A tryptophan, with a histidine and an arginine close by, marks the site on the target, a bacterial four helix bundle protein. The binder is a 65-residue minibinder of two helices joined by an acidic loop. Every structure and outcome here is a model's prediction, and none is an experimental result.

Target sequence: MKKEENKWDKVEGSASKSSGNLGSGAYTPQYAKKNAPRYSPKRTVRSFRDLEVYQVTIECSVIICAELIPILEKDKFPLVEGMRNCTLSIPLFIAEAHGMRFADFNRAAATLEQAVQGCNKMIVYLEQVQGLSHNADASFTEDMLNRYLRVRGKMLRLEQSWQKFQNTKR

Starting binder: MKLTKEEIELMIELLAMIRVQLYENFLNSDDDDDDDPSNKEEKAAFKAMDSEIEEALKKLRKELQ

Predicted complex (target, then binder):
């Protein structure tokens, strides 16, 4: 069974980012400085798969489901199913929101805010794991918690950038 | 030949989309350390380009009024 491809697949680059990395300090004649070089990003976003917020949350979802969830099931952590569903849903919301950001900002923003709330829930779950689980590694749960904190902030900034597009159209 | 209203509206929309794309690229930068000279240079270049886009959008919006 083949998945439908995005109609924009032709413009998607390789999974690895290959941005040009022009070294600073290369010789530049004085008059050439009047024409400062244009912004050249280190990483180009061509699809949702290139977003750091997607890459971090998909990785967290896999690591948590593979490494943490089995431990929590043994410990009878009462919110295992909610936690599993939450971590798996966050990258799905990101992918969905990014795909509609120009066509339907209101739905895109609402969907991305579901990912933000998922991060909030994951932070709470991970703190509960720290207090209730005897066998979960504290260093691991703290690392996951910090990843969700950081990426939540970037999701909010991402939403703000989409708002700029909507405001320009008005 | 002068641009039509429809052409100006298209230019505004495309510049706005490009602006979002530039910001998405910028957010992907590892820029948590503002003391890194490479990060400072990238931020300055991004801000300069964003300012140029904003000025272009202002001119285009005036053409619609």
């Amino acid at each position: 069974m083949k998945k439908e491809e995005n109609k924009w697949d032709k413009v998607e680059g390789s999974a690895s980012k290959s941005s040009g990395n022009l070294g600073s300090g290369a010789y530049t004649p004085q008059y050439a400085k009047k024409n400062a070089p244009r912004y050249s990003p280190k990483r180009t976003v061509r699809s949702f798969r290139d977003l750091e917020v997607y890459q971090v949350t998909i990785e967290c979802s896999v690591i948590i489901c593979a490494e943490l969830i089995p431990i929590l099931e043994k410990d009878k952590f009462p919110l295992v199913e909610g936690m599993r569903n939450c971590t798996l849903s966050i990258p799905l919301f990101i992918a969905e929101a990014h795909g509609m950001r120009f066509a339907d900002f209101n739905r895109a923003a609402a969907t991305l805010e579901q990912a933000v709330q998922g991060c909030n829930k994951m932070i709470v779950y991970l703190e509960q794991v720290q207090g209730l689980s005897h066998n979960a590694d504290a260093s691991f749960t703290e690392d996951m918690l910090n990843r969700y904190l950081r990426v939540r902030g970037k999701m909010l900034r991402l939403e703000q950038s989409w708002q700029k597009f909507q405001n320009t159209k008005r | 030949m002068k641009l039509t209203k429809e052409e100006i509206e298209l230019m505004i929309e495309l510049l706005a989309m490009i602006r979002v794309q530039l910001y998405e690229n910028f957010l992907n930068s590892d820029d948590d350390d503002d003391d890194d000279p490479s990060n400072k240079e990238e931020k300055a270049a991004f801000k300069a380009m964003d300012s140029e886009i904003e000025e272009a959008l202002k001119k285009l919006r005036k053409e619609l009024q």

Each mutant is built on the reference, the best design so far, and compared with it. Mutations are always in the binder.

With V20->I + F26->Y + L27->A + R61->M in place, the target is predicted to be engaged worse than by the reference. In the reference, helix 1 sets V20 against target F102 and F165, the F26 backbone hydrogen-bonds to target Y39, and L27 lies on target R157 and L158. R61, in helix 2, only grazes target T168. The mutant cannot be placed reliably, so no one mutation can be blamed.

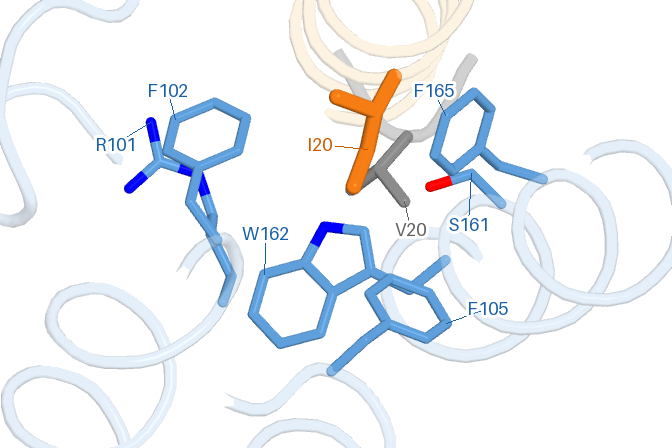
V20->I near target F102, W162 and F165, with the old side chain gray, the new one orange and target residues blue. Here and below, any dashes link polar atoms that lie close in one sampled model; a bond that most other predictions lack is treated as absent in the text.

The affinity prediction for E52->A shows no departure from the reference. Neither side chain holds a steady target contact at this helix 2 position. The pose does shift, with binder R19 and Y23 replacing A16 and M17 against target F165, for reasons the contacts leave unclear.

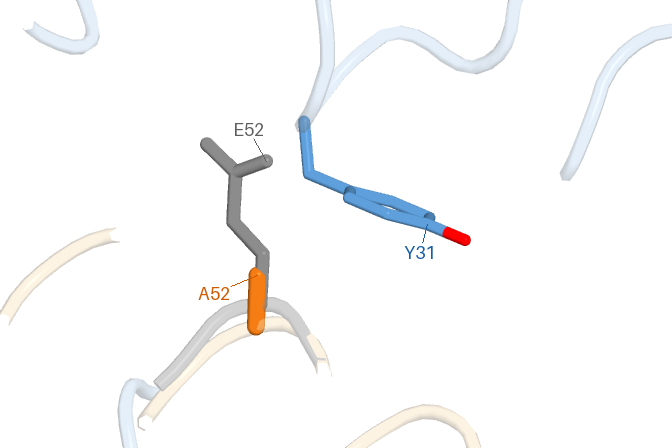
E52->A near target Y31, with the old binder overlaid on the new pose.

The binder with E24->T + L57->R is a predicted hit comparable to the reference. E24, in helix 1, hydrogen-bonds to target H98 and W162 and forms a salt bridge with target R101. The short, neutral threonine only touches target V45. Position 57, in helix 2, stays against target T168. The pose shifts, and new contacts from binder R19 and Y23 to target F165 may offset the lost polar bonds.

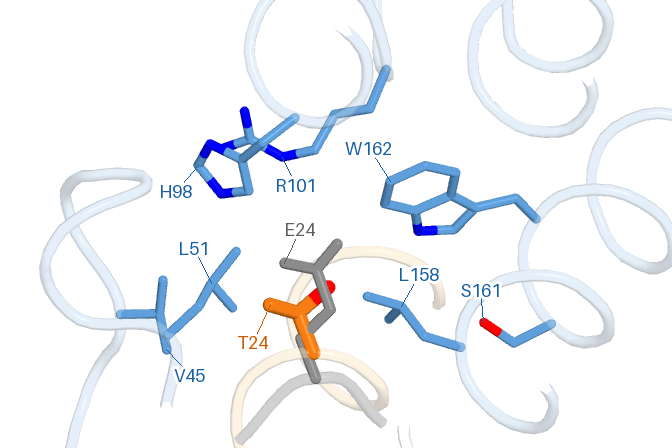
E24->T among target V45, H98, R101 and W162.

With L27->N in place, modelled engagement is better than the reference's. Near the end of helix 1, leucine rests on target R157 and L158, with a backbone hydrogen bond to target K154. Asparagine stays against R157 and hydrogen-bonds to it and to target S161, so an amide seems to suit these polar neighbors. Binder R19 also gains a hydrogen bond to target T168. This mutant becomes the reference.

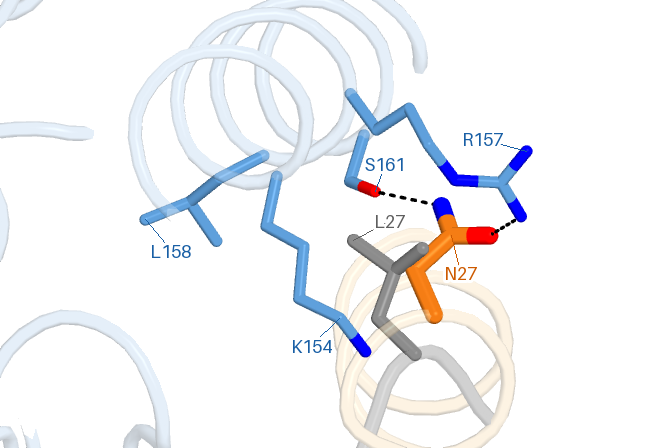
L27->N beside target K154, R157, L158 and S161.

For E24->D, predicted affinity declines from the reference. Aspartate keeps the salt bridge to target R101 and the hydrogen bond to target W162, but loses target H98 and the close fit against R101, L158 and W162. Binder E13, A16 and M17 also leave target F165. Holding on with a shorter acid may pull helix 1 out of position, whereas the threonine mutant let go and settled differently.

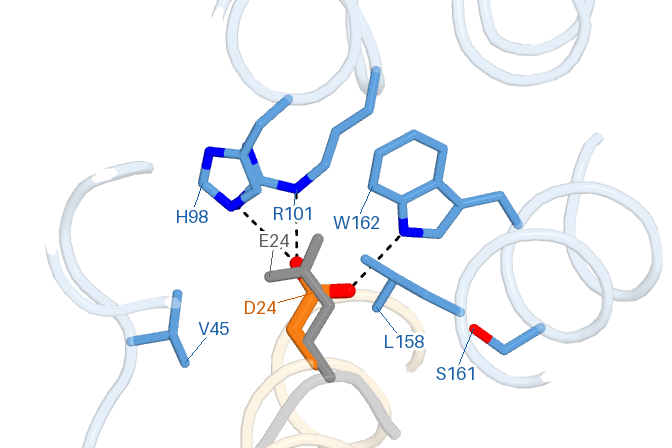
E24->D facing target H98, R101 and W162.

The binder with R61->S is computed to be about as strong a hit as the reference. Late in helix 2, arginine hydrogen-bonds to the target T168 backbone but sits near the like charge of target R170. Serine has neither interaction, and the lost bond and relieved repulsion may cancel.

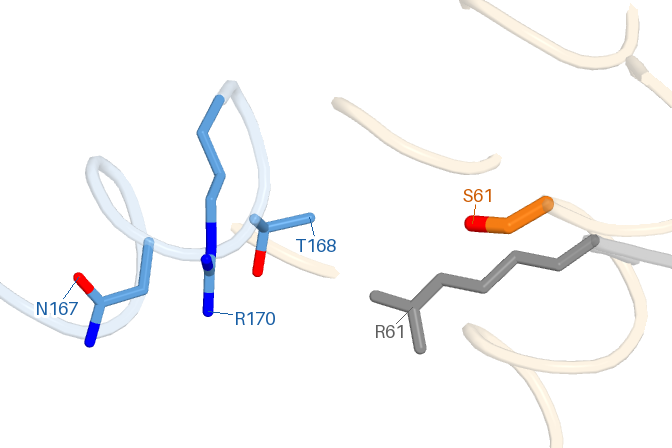
R61->S near target N167, T168 and R170.

With L22->M + E24->L + N28->D + L57->V in place, predicted engagement is far worse than the reference's. No dependable pose emerges. In the reference, L22 in helix 1 leans on target Y39, and L57 on target T168. Leucine at 24 cannot make glutamate's polar bonds. N28, also in helix 1, hydrogen-bonds to the backbone of target D50 and E52, acidic residues that could repel an aspartate. Neither explanation is tested alone.

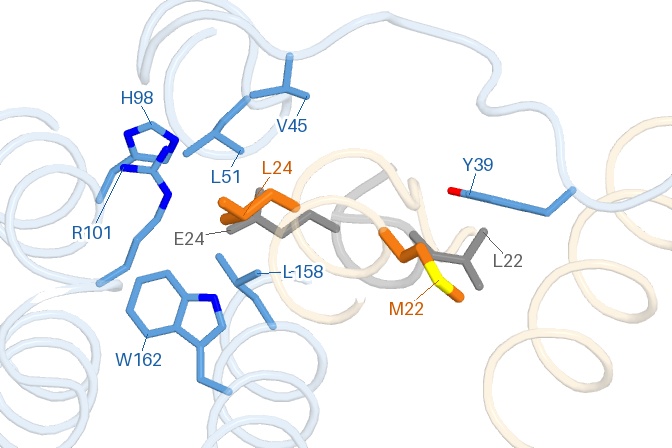
E24->L and L22->M with target Y39, H98, R101 and W162.

The affinity prediction for Y23->R falls far below the reference. The tyrosine, in helix 1, lies against target S161 and K164, while the arginine mutant finds no convincing placement. Trading a ring for a positive charge beside a lysine plausibly costs packing and adds repulsion.

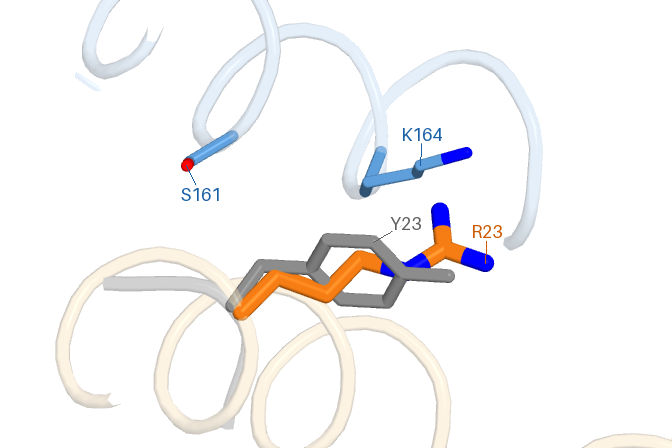
Y23->R near target S161 and K164, overlaid on the earlier design's pose.

The binder with Y23->K is a far weaker predicted hit than the reference. Again the model cannot settle on a pose. Lysine shares arginine's charge and lacks the ring, which supports the inference that a flexible cation is a poor match for target S161 and K164.

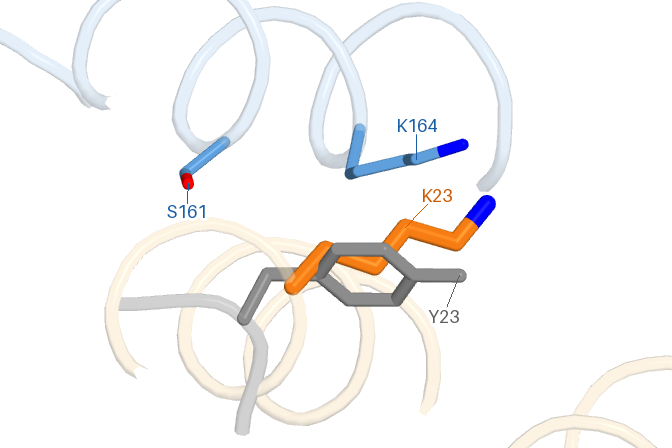
Y23->K near target S161 and K164, overlaid on the earlier design's pose.

With D32->P + L57->V in place, the target is predicted to be engaged better than by the reference. Loop position 32 has no steady target contact before or after, and valine touches target T168 just as leucine does. The contacts do not explain the gain, though proline could stiffen the loop. Both mutations carry forward.

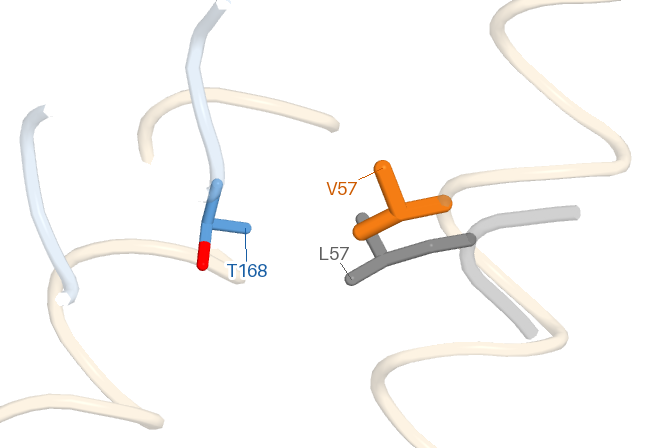
L57->V beside target T168.

For Q21->E + Y23->I, computed affinity declines from the reference. In helix 1, Q21 only brushes target V45 and R101, whereas glutamate forms a salt bridge with R101. Isoleucine keeps tyrosine's contacts with target S161 and K164. However, binder E24 loses its hydrogen bond to target H98 and its fit against target V45 and W162. Competition between the acids for R101 or the missing ring could be responsible.

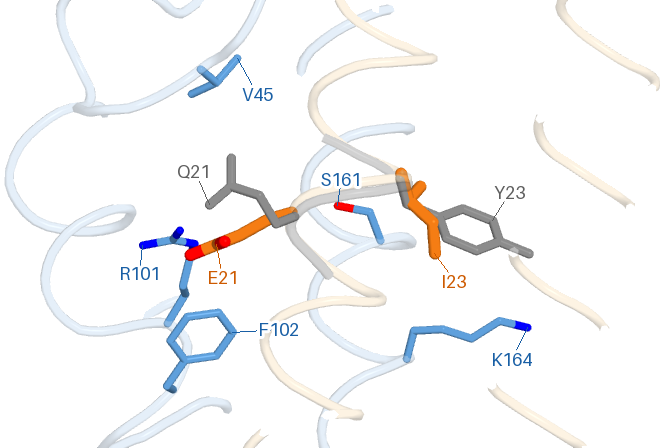
Y23->I and Q21->E with target R101, S161 and K164.

The binder with M17->I + F26->H + D30->T + R61->K is a stronger predicted hit than the reference. In helix 1, I17 keeps the hydrophobic contact with target F102 and F165, and H26 keeps the backbone bond to target Y39 without resting on it. In the loop, T30 gives up a salt bridge to target R43 but escapes the like charge of target E52. K61 retains the backbone bond to target T168, dropping those to N167 and R170. Binder N27 gains bonds to target K154 and loses the one to S161. The credit cannot be divided, and all four mutations enter the reference.

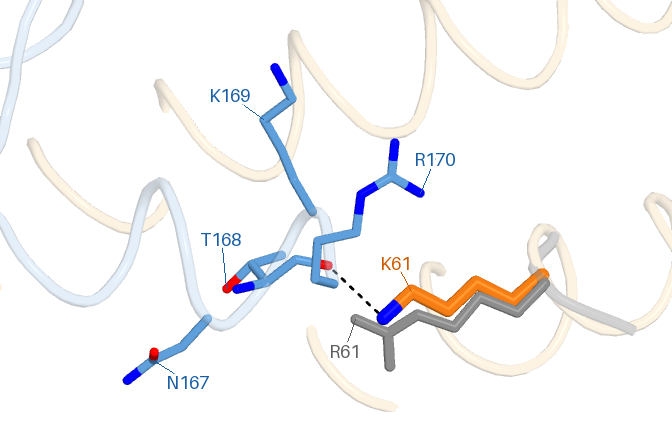
R61->K near target N167, T168, K169 and R170.

With Q21->E + E42->I in place, modelled engagement matches the reference. This time neither residue at 21 has a steady target contact. In helix 2, isoleucine keeps glutamate's contact with target Y39 and adds target K42, so this spot appears not to need an acid.

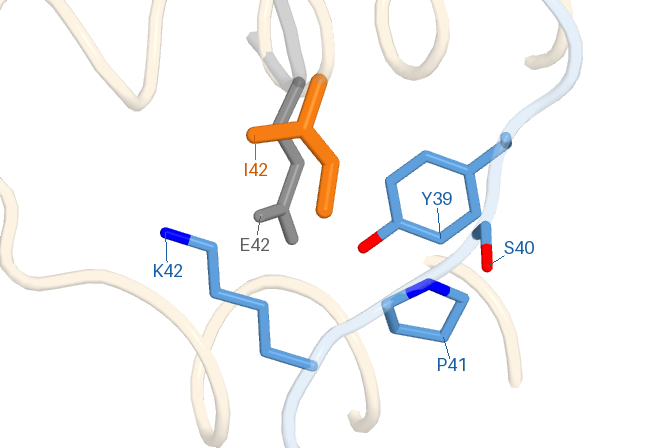
E42->I beside target Y39 and K42.

Predicted affinity for I12->V + V20->I + N39->D + V57->A drops far below the reference. In helix 1, V12 touches target K169 more firmly than isoleucine does, and I20 stays among the target's aromatics while swapping K164 for R101. In helix 2, D39 turns a hydrogen bond with target K42 into a salt bridge, and A57 hardly reaches target T168. Binder D31 loses its salt bridge to target K154. Crowding at 20 or thinner contact at 57 may contribute, but the contacts do not clearly account for so large a drop.

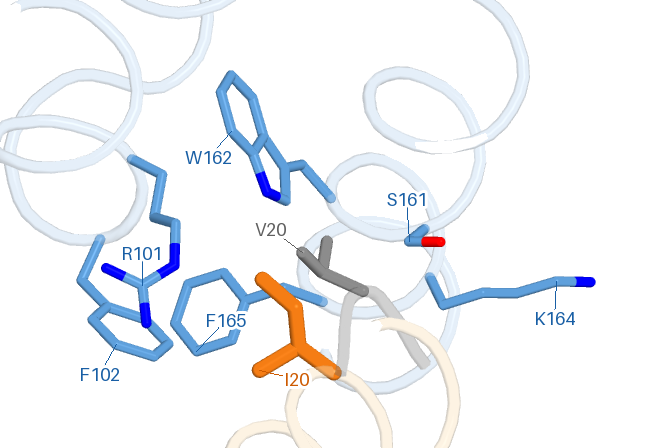
V20->I among target R101, F102, W162 and F165.

The binder with V20->S + E24->Q + N27->H + F46->V is a far weaker predicted hit than the reference. Its placement is uncertain, so only the old contacts offer clues. Serine puts a hydroxyl where valine meets target aromatics, and glutamine removes the charge that pairs with target R101. Histidine replaces the amide bonded to target R157, and valine removes a helix 2 ring from target Y39. Any of these could matter.

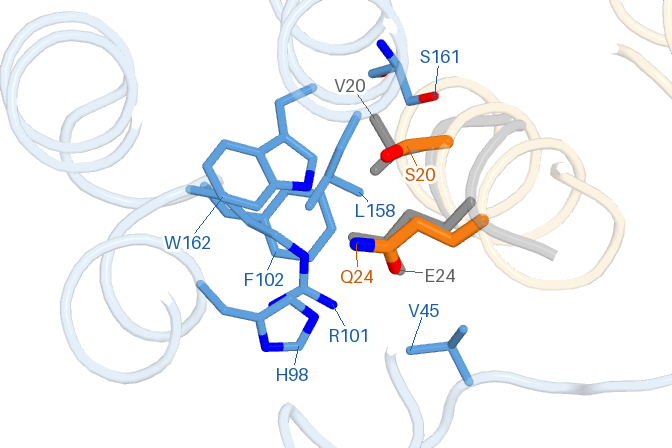
E24->Q and V20->S near target H98, R101, F102 and W162, overlaid on the earlier design's pose.

With S38->K + E52->V in place, the target is predicted to be engaged as well as by the reference. Both positions are in helix 2. S38 just skims target K42, and K38 makes no lasting contact. Binder position 52 again stays clear of the target, which probably explains its tolerance.

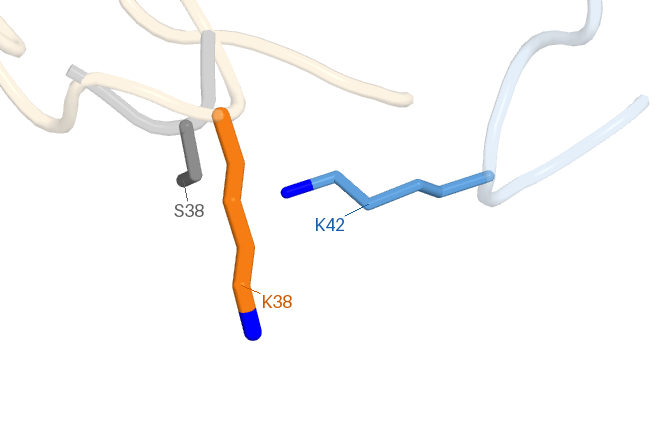
S38->K near target K42.

The affinity prediction for I18->K + A45->D is level with the reference. Position 18, in helix 1, has no steady target contact either way. In helix 2, A45 touches target P37 and Y39, and aspartate keeps only Y39, apparently at little cost.

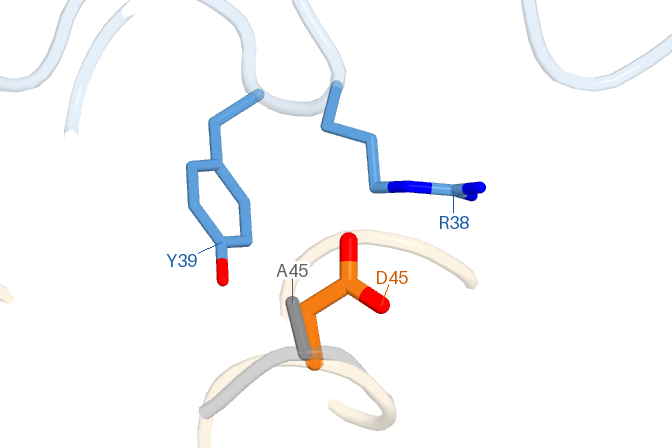
A45->D near target R38 and Y39, with the old binder overlaid on the new pose.

The binder with E24->S + N25->R + N28->D + K61->F is computed to be a far weaker hit than the reference. No trustworthy pose results. Besides the polar bonds of E24, the mutations put at risk the hydrogen bonds to target backbone from N25 in helix 1 (to V45), N28 (to R43, D50 and E52) and K61 (to T168). Arginine is bulkier than asparagine, and aspartate and phenylalanine side chains cannot donate such bonds, but the individual effects remain unknown.

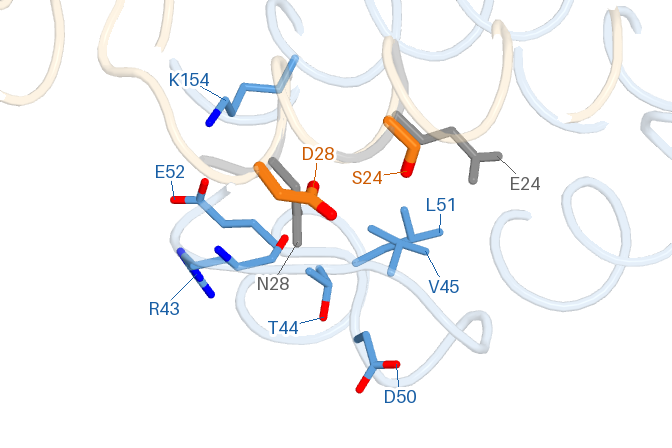
E24->S and N28->D near target R43, V45, D50 and E52, overlaid on the earlier design's pose.

The best design overall carries M17->I + F26->H + L27->N + D30->T + D32->P + L57->V + R61->K. It is predicted to bind far better than the start, with a confidently modelled interface.

Final binder: MKLTKEEIELMIELLAIIRVQLYENHNNSTDPDDDDPSNKEEKAAFKAMDSEIEEAVKKLKKELQ

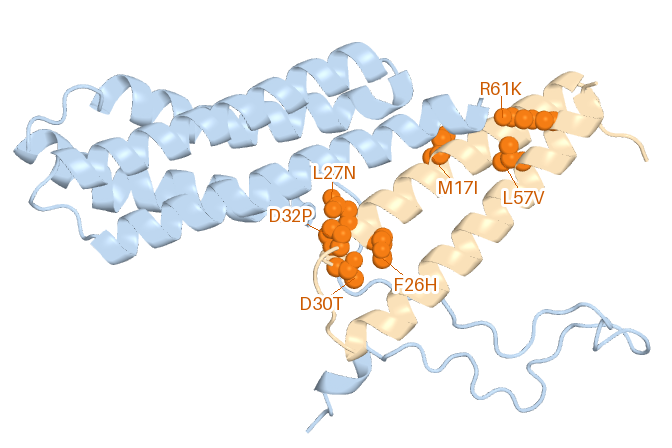
The final complex, with the target pale blue, the binder pale orange and side chains that differ from the start as orange spheres.

The predictions favor an interface carried mainly by helix 1. Binder A16, I17 and V20 offer compact hydrophobic side chains to the patch around target F102 and F165, and Y23 lays an uncharged ring against target S161 and K164. Glutamate at 24 reaches target H98, R101 and W162 together. Aspartate does worse there, although threonine is tolerated in a shifted pose alongside L57->R. Asparagine at 27, bonded to target R157, is the only gain traced to a single mutation, while N25 and N28 hydrogen-bond to target backbone.

Around this core, binder L22 and F46 give target Y39 nonpolar partners, D31 pairs with target R150 and K154, and V57 and K61 meet target T168. Binder positions 18, 38 and 52 appear free to vary. The predictions argue most clearly against a positive charge at 23 and a shortened acid at 24. Changes at 20 and an acid at 28 also look risky, though they appear only in combination with other mutations.